The target is a lipocalin family protein from Carboxylicivirga, possibly a single domain of it.

Target sequence: MKFRFLLSTLFIVAVLFSSCDKDDDGISVSKDELIGKWALVSATYTVNGVTESETDLNETITFNEDDTYSMSYDGFLEEEGQYSISGNKLTLTIGEGDEMEQGVMTITHFSDNSFTISASESEEFMGETFSVSFTSEYERVID

Starting minibinder sequence: RRRIFPFYSKRFKRAVVKILRRLVKENADEEEAPFFNSLIEELKKADEEDFMFILALIWFLIKKIRERKQ

Backbone model:
Amino acid sequence: MKFRFLLSTLFIVAVLFSSCDKDDDGISVSKDELIGKWALVSATYTVNGVTESETDLNETITFNEDDTYSMSYDGFLEEEGQYSISGNKLTLTIGEGDEMEQGVMTITHFSDNSFTISASESEEFMGETFSVSFTSEYERVID
Amino acid sequence: RRRIFPFYSKRFKRAVVKILRRLVKENADEEEAPFFNSLIEELKKADEEDFMFILALIWFLIKKIRERKQ
Repeated sequence: MKFRFLLSTLFIVAVLFSSCDKDDDGISVSKDELIGKWALVSATYTVNGVTESETDLNETITFNEDDTYSMSYDGFLEEEGQYSISGNKLTLTIGEGDEMEQGVMTITHFSDNSFTISASESEEFMGETFSVSFTSEYERVID
Repeated sequence: RRRIFPFYSKRFKRAVVKILRRLVKENADEEEAPFFNSLIEELKKADEEDFMFILALIWFLIKKIRERKQ
């Protein structure tokens, strides 16, 4: 009985030490770090575990000081809206009133010249879970 | 309900269609393929409410074909 208590105590202590060496948040990004123009360099989409890579990567996104963003494709403005950043969460908002739409994405990697975002959605269908996700990588555009 | 945004409409739909066309080619025979290709065309027309439902339906039906051929 004493050996079982000692072994269990050692195991619990070891587990606690192992779980204390990593932050769950990991990444926190400020608005100042995000401001600028970024080019898409990788985009992947996963549908229930099946992955497809986008080959048409001619997209840029620009984050402005006034909390607005814009997205261009092949040099043509395609989308405009507002953004906010809190921790590792990037929120984009398009439209007004009843037509307003908002998306939340997670920043999974951030450095001076690159970042990665991802998001996922799931549904239940005929008793099974159905999921989709994306991951997009951007590199800063140096003018 | 959360959405995959801002990339939802264009890049996402294109990638999904590519995945589904590959799965149809790999799993459906000549008699089944026109049915699935018709569903994929309906998926491309769908609005946001219907898109996820139709996508899940196509996936489920392809899965059932794969199970019968196993």

All structures and binding effects described here are computed, and none has been measured.

Round 1 makes two substitutions in the binder's helix 3, L55K and A56Y, and the result is inferior by the score. Both original residues lie against target F130. K55 instead forms a salt bridge with target E123, while Y56 keeps only the contact with target F125. The binder shifts, and its M52 and F53 lose hydrophobic contacts too, so the new charge pair seems a poor trade for nonpolar packing. The starting design remains the template, the best design so far, on which each round builds.

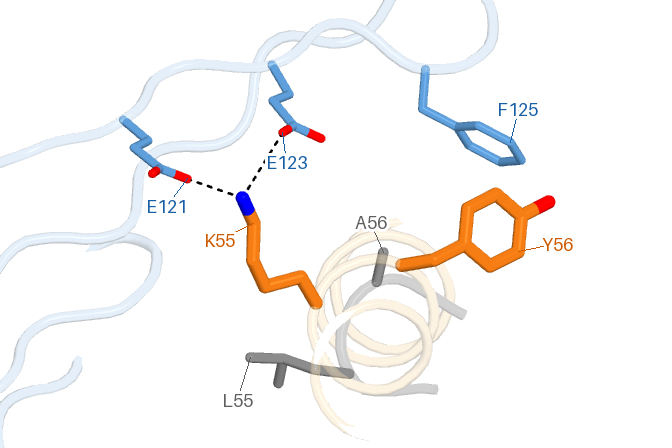
L55K and A56Y near target E121, E123 and F125, with old side chains gray, new ones orange and target residues blue. Here and below, any dashes link polar atoms that lie close in one sampled model; only those that persist from model to model count as bonds in the text.

Round 2 combines I4Y in the N-terminal loop with L57F in helix 3, leaving predicted affinity about the same. I4 rests on target E121, whereas Y4 reaches target E79, I94 and E101 and hydrogen-bonds to E79. F57 touches target F125 just as leucine does. The larger rings seem to fit without net benefit, and neither is kept.

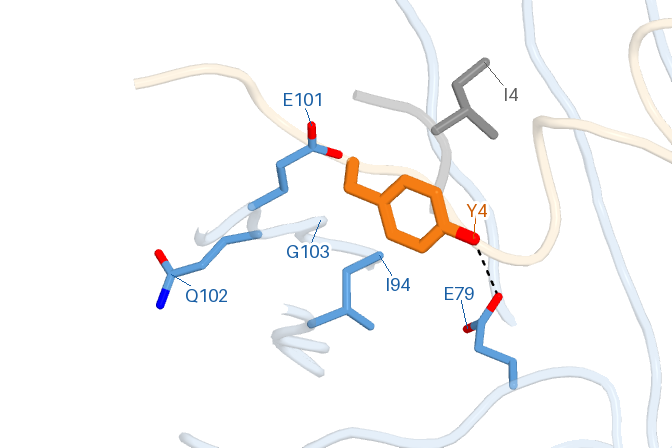
I4Y with target E79, I94, E101, Q102 and G103.

In round 3, R1S at the N-terminus and V16A in helix 1 make the binder more likely to bind, by the model. Position 1 has no lasting target contact either way, and position 16 only grazes target V47, so local contacts do not explain the gain. The binder does resettle: its F12 picks up target V47 and its A15 target E52, while K10 and R11 each give up a polar contact. Both substitutions enter the template.

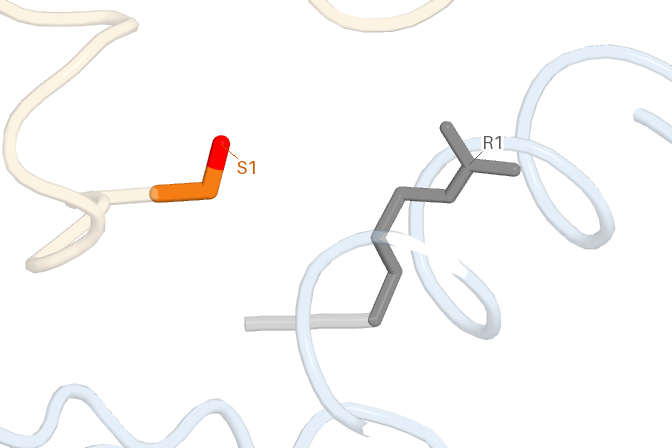
R1S, with no target residue near enough to be drawn.

Round 4 pairs R2N in the loop with W59F in helix 3, and predicted affinity is higher. Neither R2 nor N2 holds on to the target. F59 retains tryptophan's contacts with target V47, N48 and F130 but not V50, and binder R3 gains a salt bridge with target E101. A smaller ring may suit this largely nonpolar patch, though the credit cannot be divided between the substitutions. Both are carried forward.

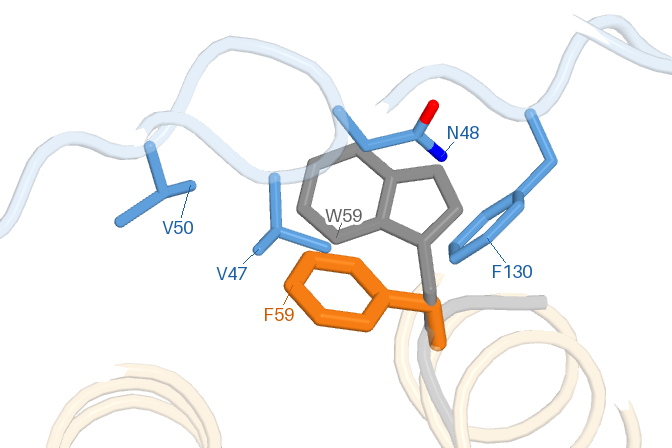
W59F with target V47, N48, V50 and F130.

Round 5 tries A15K in helix 1, which is predicted to destabilize the complex severely. Alanine sits against target Y45 and E52. Lysine keeps Y45 and trades E52 for a salt bridge with target E54. The charges are complementary, so a plausible problem is fitting a long side chain where the helix lies close to the target's sheet. Alanine stays.

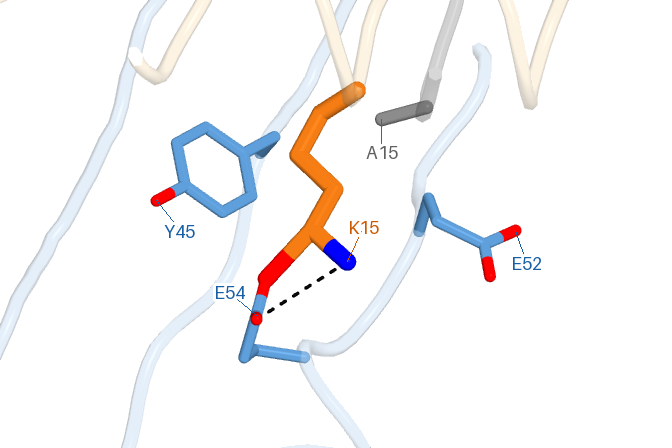
A15K with target Y45, E52 and E54.

With L55Q in helix 3, round 6 gives a design that is inferior by the score. Leucine packs against target V47 and F130; glutamine keeps F130, loses V47 and hydrogen-bonds to target Y45. Binder R3 also loses its salt bridge with target E101. Together with round 1, this suggests that a polar interaction does not make up for leucine's hydrophobic fit. The template is unchanged.

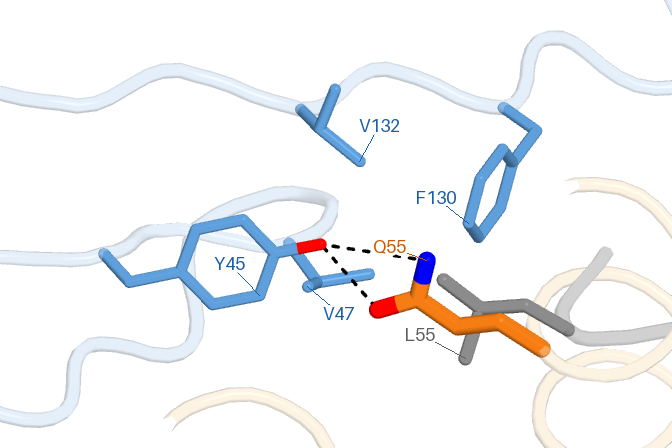
L55Q with target Y45, V47, F130 and V132.

Round 7 introduces Y8F in the loop, and it is predicted to be advantageous. Tyrosine has no persistent target contact. Phenylalanine, in a shifted pose, nestles among target M71, L92, M105, I117 and F134, and its backbone hydrogen-bonds to target E79. Burying a hydroxyl without a partner is costly, so removing it probably lets the ring enter this hydrophobic pocket. Y8F joins the template.

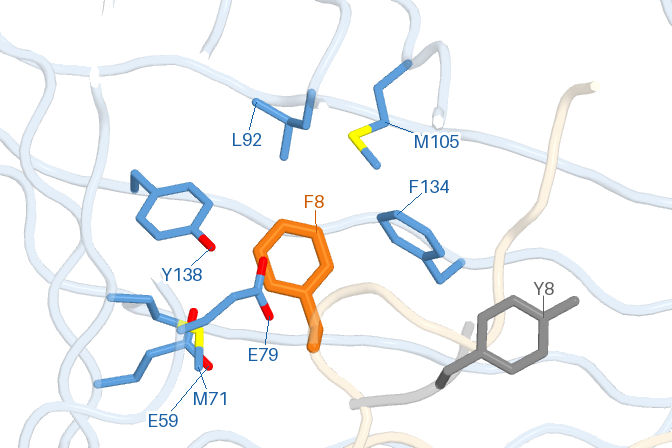
Y8F with target residues including M71, E79, L92, M105 and F134.

Round 8 changes neighbors in helix 3, F59Y and F60M, and predicted affinity is lower. Y59 keeps target N48 and F130 but loses V47. F60 spans target F125, M126 and E128, whereas M60 touches F125 and F130. Either the added hydroxyl or the loss of a flat ring at 60 could be responsible. Both phenylalanines are retained.

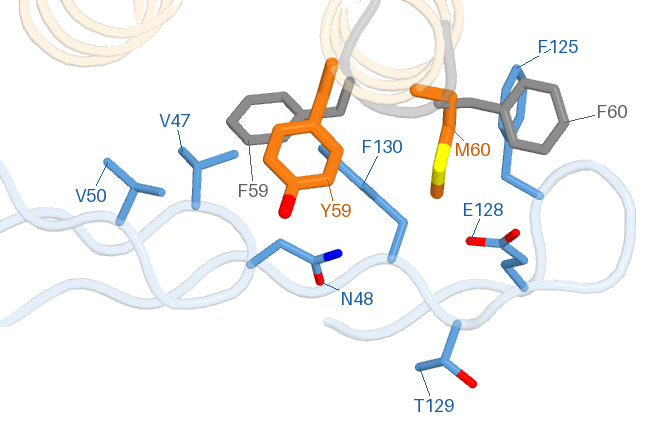
F59Y and F60M with target residues including V47, N48, F125 and F130.

E48Q and F53M, both in helix 3, are predicted to be tolerated in round 9, with no clear gain. Glutamine replaces a like-charge encounter with target E101 by a hydrogen bond. F53 lies against target F3 and F125, while methionine merely brushes F125. The effects may cancel, or both may be small. Neither substitution is adopted.

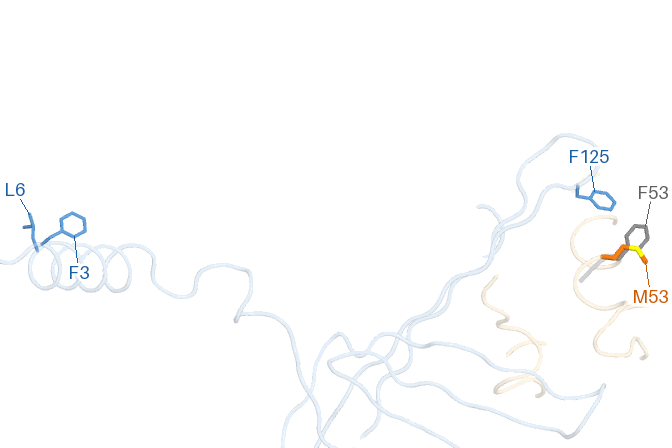
F53M with target F3, L6 and F125.

Round 10 joins I4W in the loop to F59D in helix 3, and the design is far less likely to bind, by the model. W4 keeps target A119, V132 and F134 and adds S133, but loses S120 and E121, including a backbone hydrogen bond to E121. D59 hydrogen-bonds to target N48 but leaves V47, and binder K63 loses its salt bridge with target E128. A charge beside target F130 is a plausible cost, though the bulky tryptophan may contribute. Both are discarded.

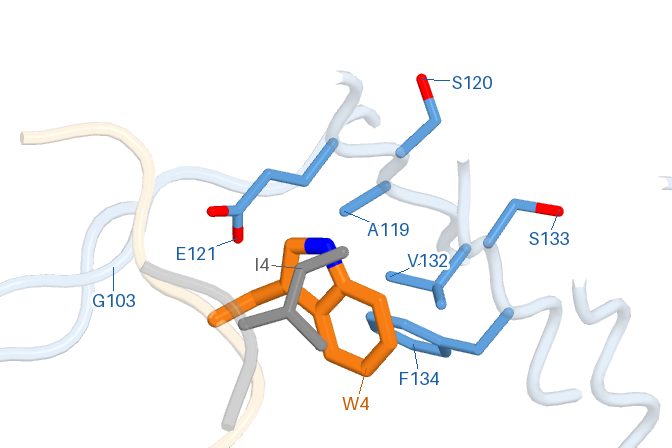
I4W with target residues including A119, E121, V132, S133 and F134.

In round 11, I19K in helix 1 lowers predicted affinity sharply. Isoleucine covers target V47, V50 and E52. Lysine forms a salt bridge with E52 and still touches V50, but V47 is lost. The branched hydrocarbon probably shields the two valines in a way that a flexible, charged side chain cannot. I19 remains.

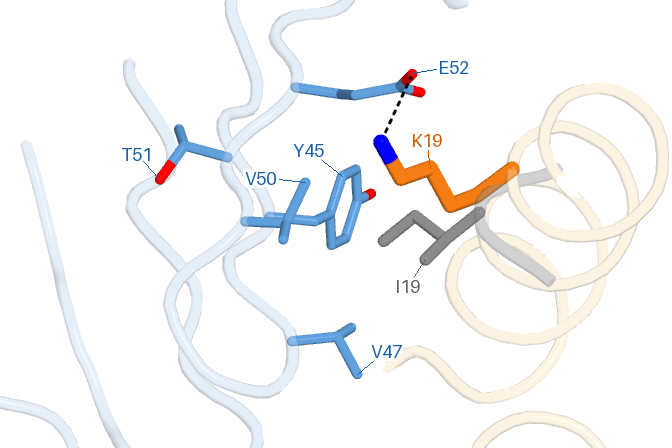
I19K with target Y45, V47, V50, T51 and E52.

Round 12 tests F53E in helix 3 and comes out about level by the score. The ring's contacts with target F3 and F125 dwindle to a glancing touch on F125, while binder M52 gains target F130. That even a charge is accepted suggests position 53 is peripheral. The template keeps phenylalanine.

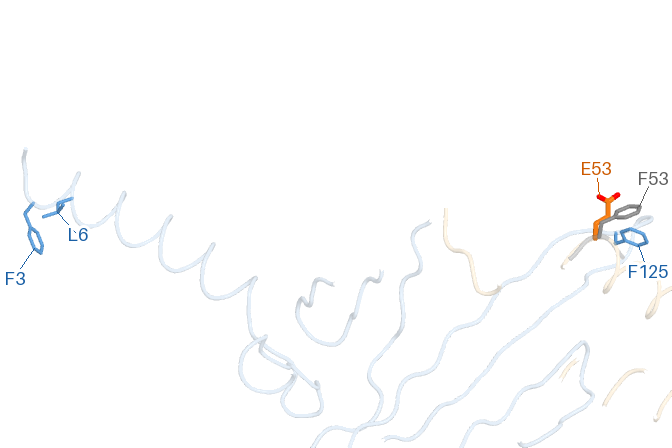
F53E with target F3, L6 and F125.

F53L, in round 13, is likewise predicted to be tolerated without improving on the template. Leucine preserves the packing against target F125 and lets go of target F3. Since glutamate fares about as well, these contacts appear to contribute little. The substitution is not kept.

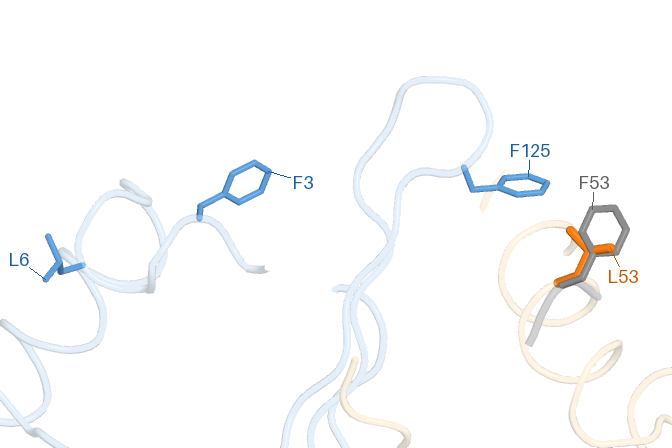
F53L with target F3, L6 and F125.

Round 14 places A15E in helix 1, and it is predicted to be very damaging. Glutamate keeps alanine's contacts with target Y45 and E52 and adds E54, putting its negative charge beside two others. The binder's loop also loses hydrogen bonds to target V104 and E121. Repulsion may add to the cost, but lysine also fares badly here, so size is the likelier shared cause. Alanine is retained.

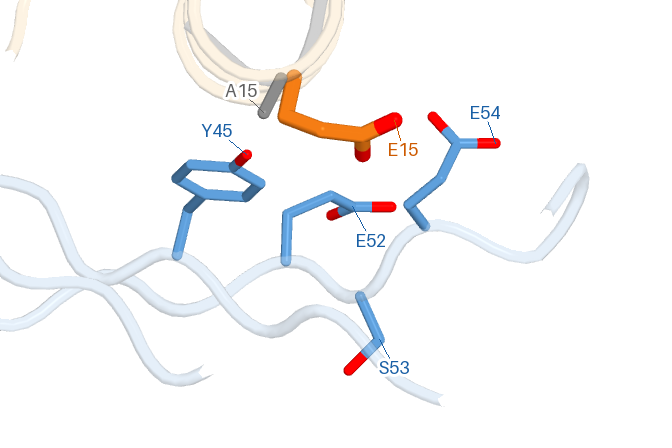
A15E with target Y45, E52, S53 and E54.

Round 15 makes S1V at the N-terminus, and the design is about as likely to bind, by the model. In this template serine touches target F11, while valine finds no stable partner. A chain end is often mobile, which may explain why the contact matters so little. Serine stays.

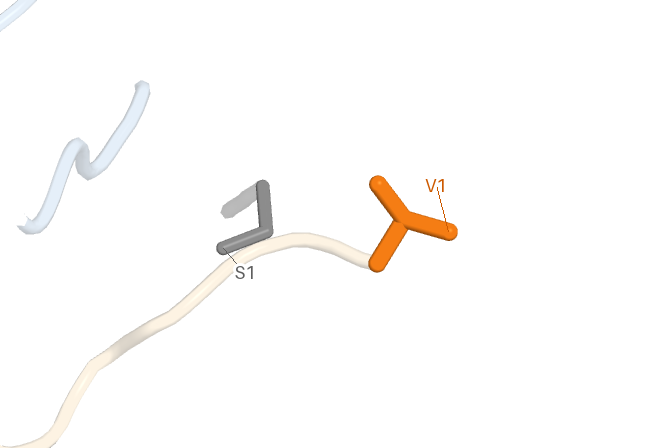
S1V, with no target residue within drawing range.

Round 16 combines P6G in the loop with A15Q in helix 1 and is far inferior by the score. Proline rests on target E101, whereas glycine only skims target E79, I94 and E101. Q15 keeps target Y45 and exchanges E52 for a hydrogen bond with E54. Glycine may loosen the loop, and glutamine fits the pattern of crowding at 15, but the two effects cannot be separated. Neither is carried forward.

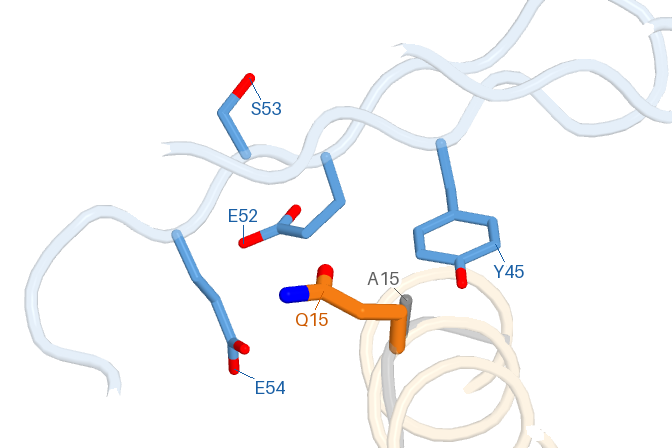
A15Q with target Y45, E52, S53 and E54.

In round 17, R11Y in helix 1 leaves predicted affinity essentially unchanged. Arginine forms a salt bridge with target E59 and hydrogen bonds to target Y45, S136 and Y138. Tyrosine gives these up but still packs against target L40 and Y45, adds L57 and Y73, and hydrogen-bonds to the backbone of target N58. Aromatic packing apparently can stand in for the polar network. The template keeps arginine.

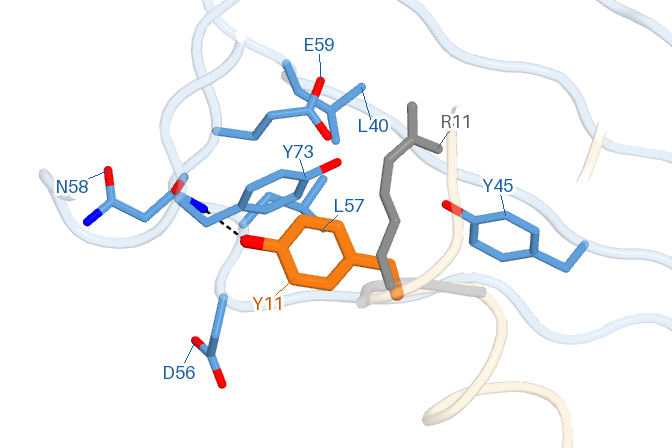
R11Y with target residues including L40, Y45, L57, N58, E59 and Y73.

Round 18 brings F7P into the loop, and it is predicted to stabilize the complex. F7 lies across target L92, T93, I94, E101, Q102, G103 and M105. The pose shifts, and proline keeps L92 and I94 while reaching target Y69, M71 and E79. Binder S1 and R3 gain contacts with target E101, as N2 releases V104. Proline restricts the backbone and may hold the loop in a shape that suits the pocket. F7P becomes part of the template.

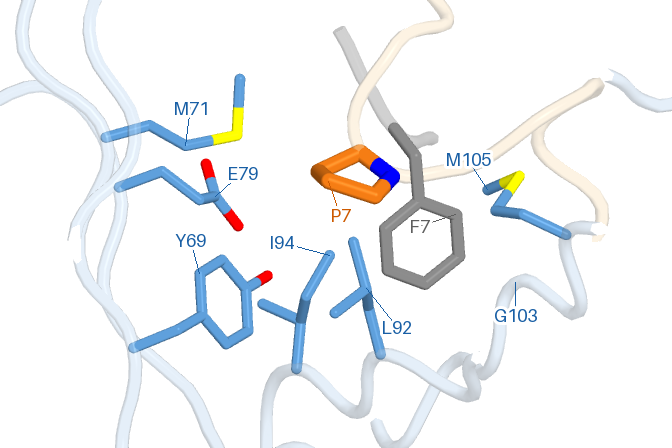
F7P with target residues including Y69, M71, E79, L92 and I94.

Round 19 pairs A15M in helix 1 with F53E in helix 3, and predicted affinity is much lower. Alanine here touches only target Y45, while methionine extends over E52, S53 and E54 as well. E53 trades packing on target F125 for fleeting contacts, and the pose moves, taking binder F5 off target A119 and S120. Because F53E alone is tolerated in an earlier template, methionine is the likelier cause, suggesting that even nonpolar bulk is unwelcome at 15. Neither substitution is kept.

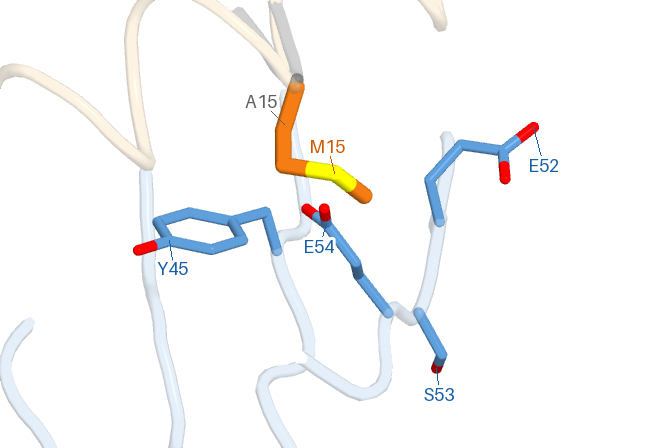
A15M with target Y45, E52, S53 and E54.

The best design overall is the one from round 18, carrying R1S, R2N, F7P, Y8F, V16A and W59F. It is far superior to the start by the score, and its interface is predicted with confidence.

Final sequence: SNRIFPPFSKRFKRAAVKILRRLVKENADEEEAPFFNSLIEELKKADEEDFMFILALIFFLIKKIRERKQ

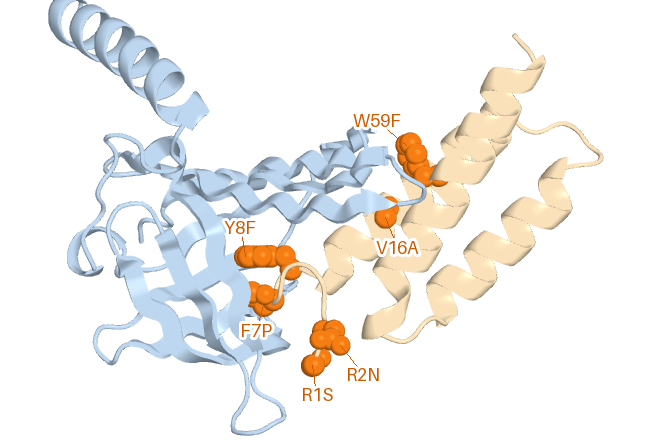
The whole final complex, with the target pale blue, the binder pale orange and side chains that differ from the start as orange spheres.

For this target, the predictions favor a binder loop that fills the hydrophobic pocket. Phenylalanine is preferred over tyrosine at binder position 8, among target M71, L92, M105, I117 and F134, and proline over phenylalanine at 7. Binder F5, never varied, covers target A119, V132 and F134 alongside them.

In helix 1, the predictions favor a small residue at 15, against target Y45: every design with a longer side chain there fares far worse, whatever its charge. Position 19 does best with hydrophobic isoleucine over target V47 and V50, while 11 accepts arginine or tyrosine. In helix 3, they favor nonpolar residues facing target V47, F125 and F130: leucine at 55 and, on the evidence of paired substitutions only, alanine at 56 and phenylalanine at 59 and 60. Positions 1 and 53 are permissive.

The changes to avoid are added bulk at 15 and polar or charged replacements at 19, 55 and probably 59. Although the target offers many glutamates, the new salt bridges made at 15, 19 and 55 all come with poorer predicted binding, and close hydrophobic fit is what the predictions favor.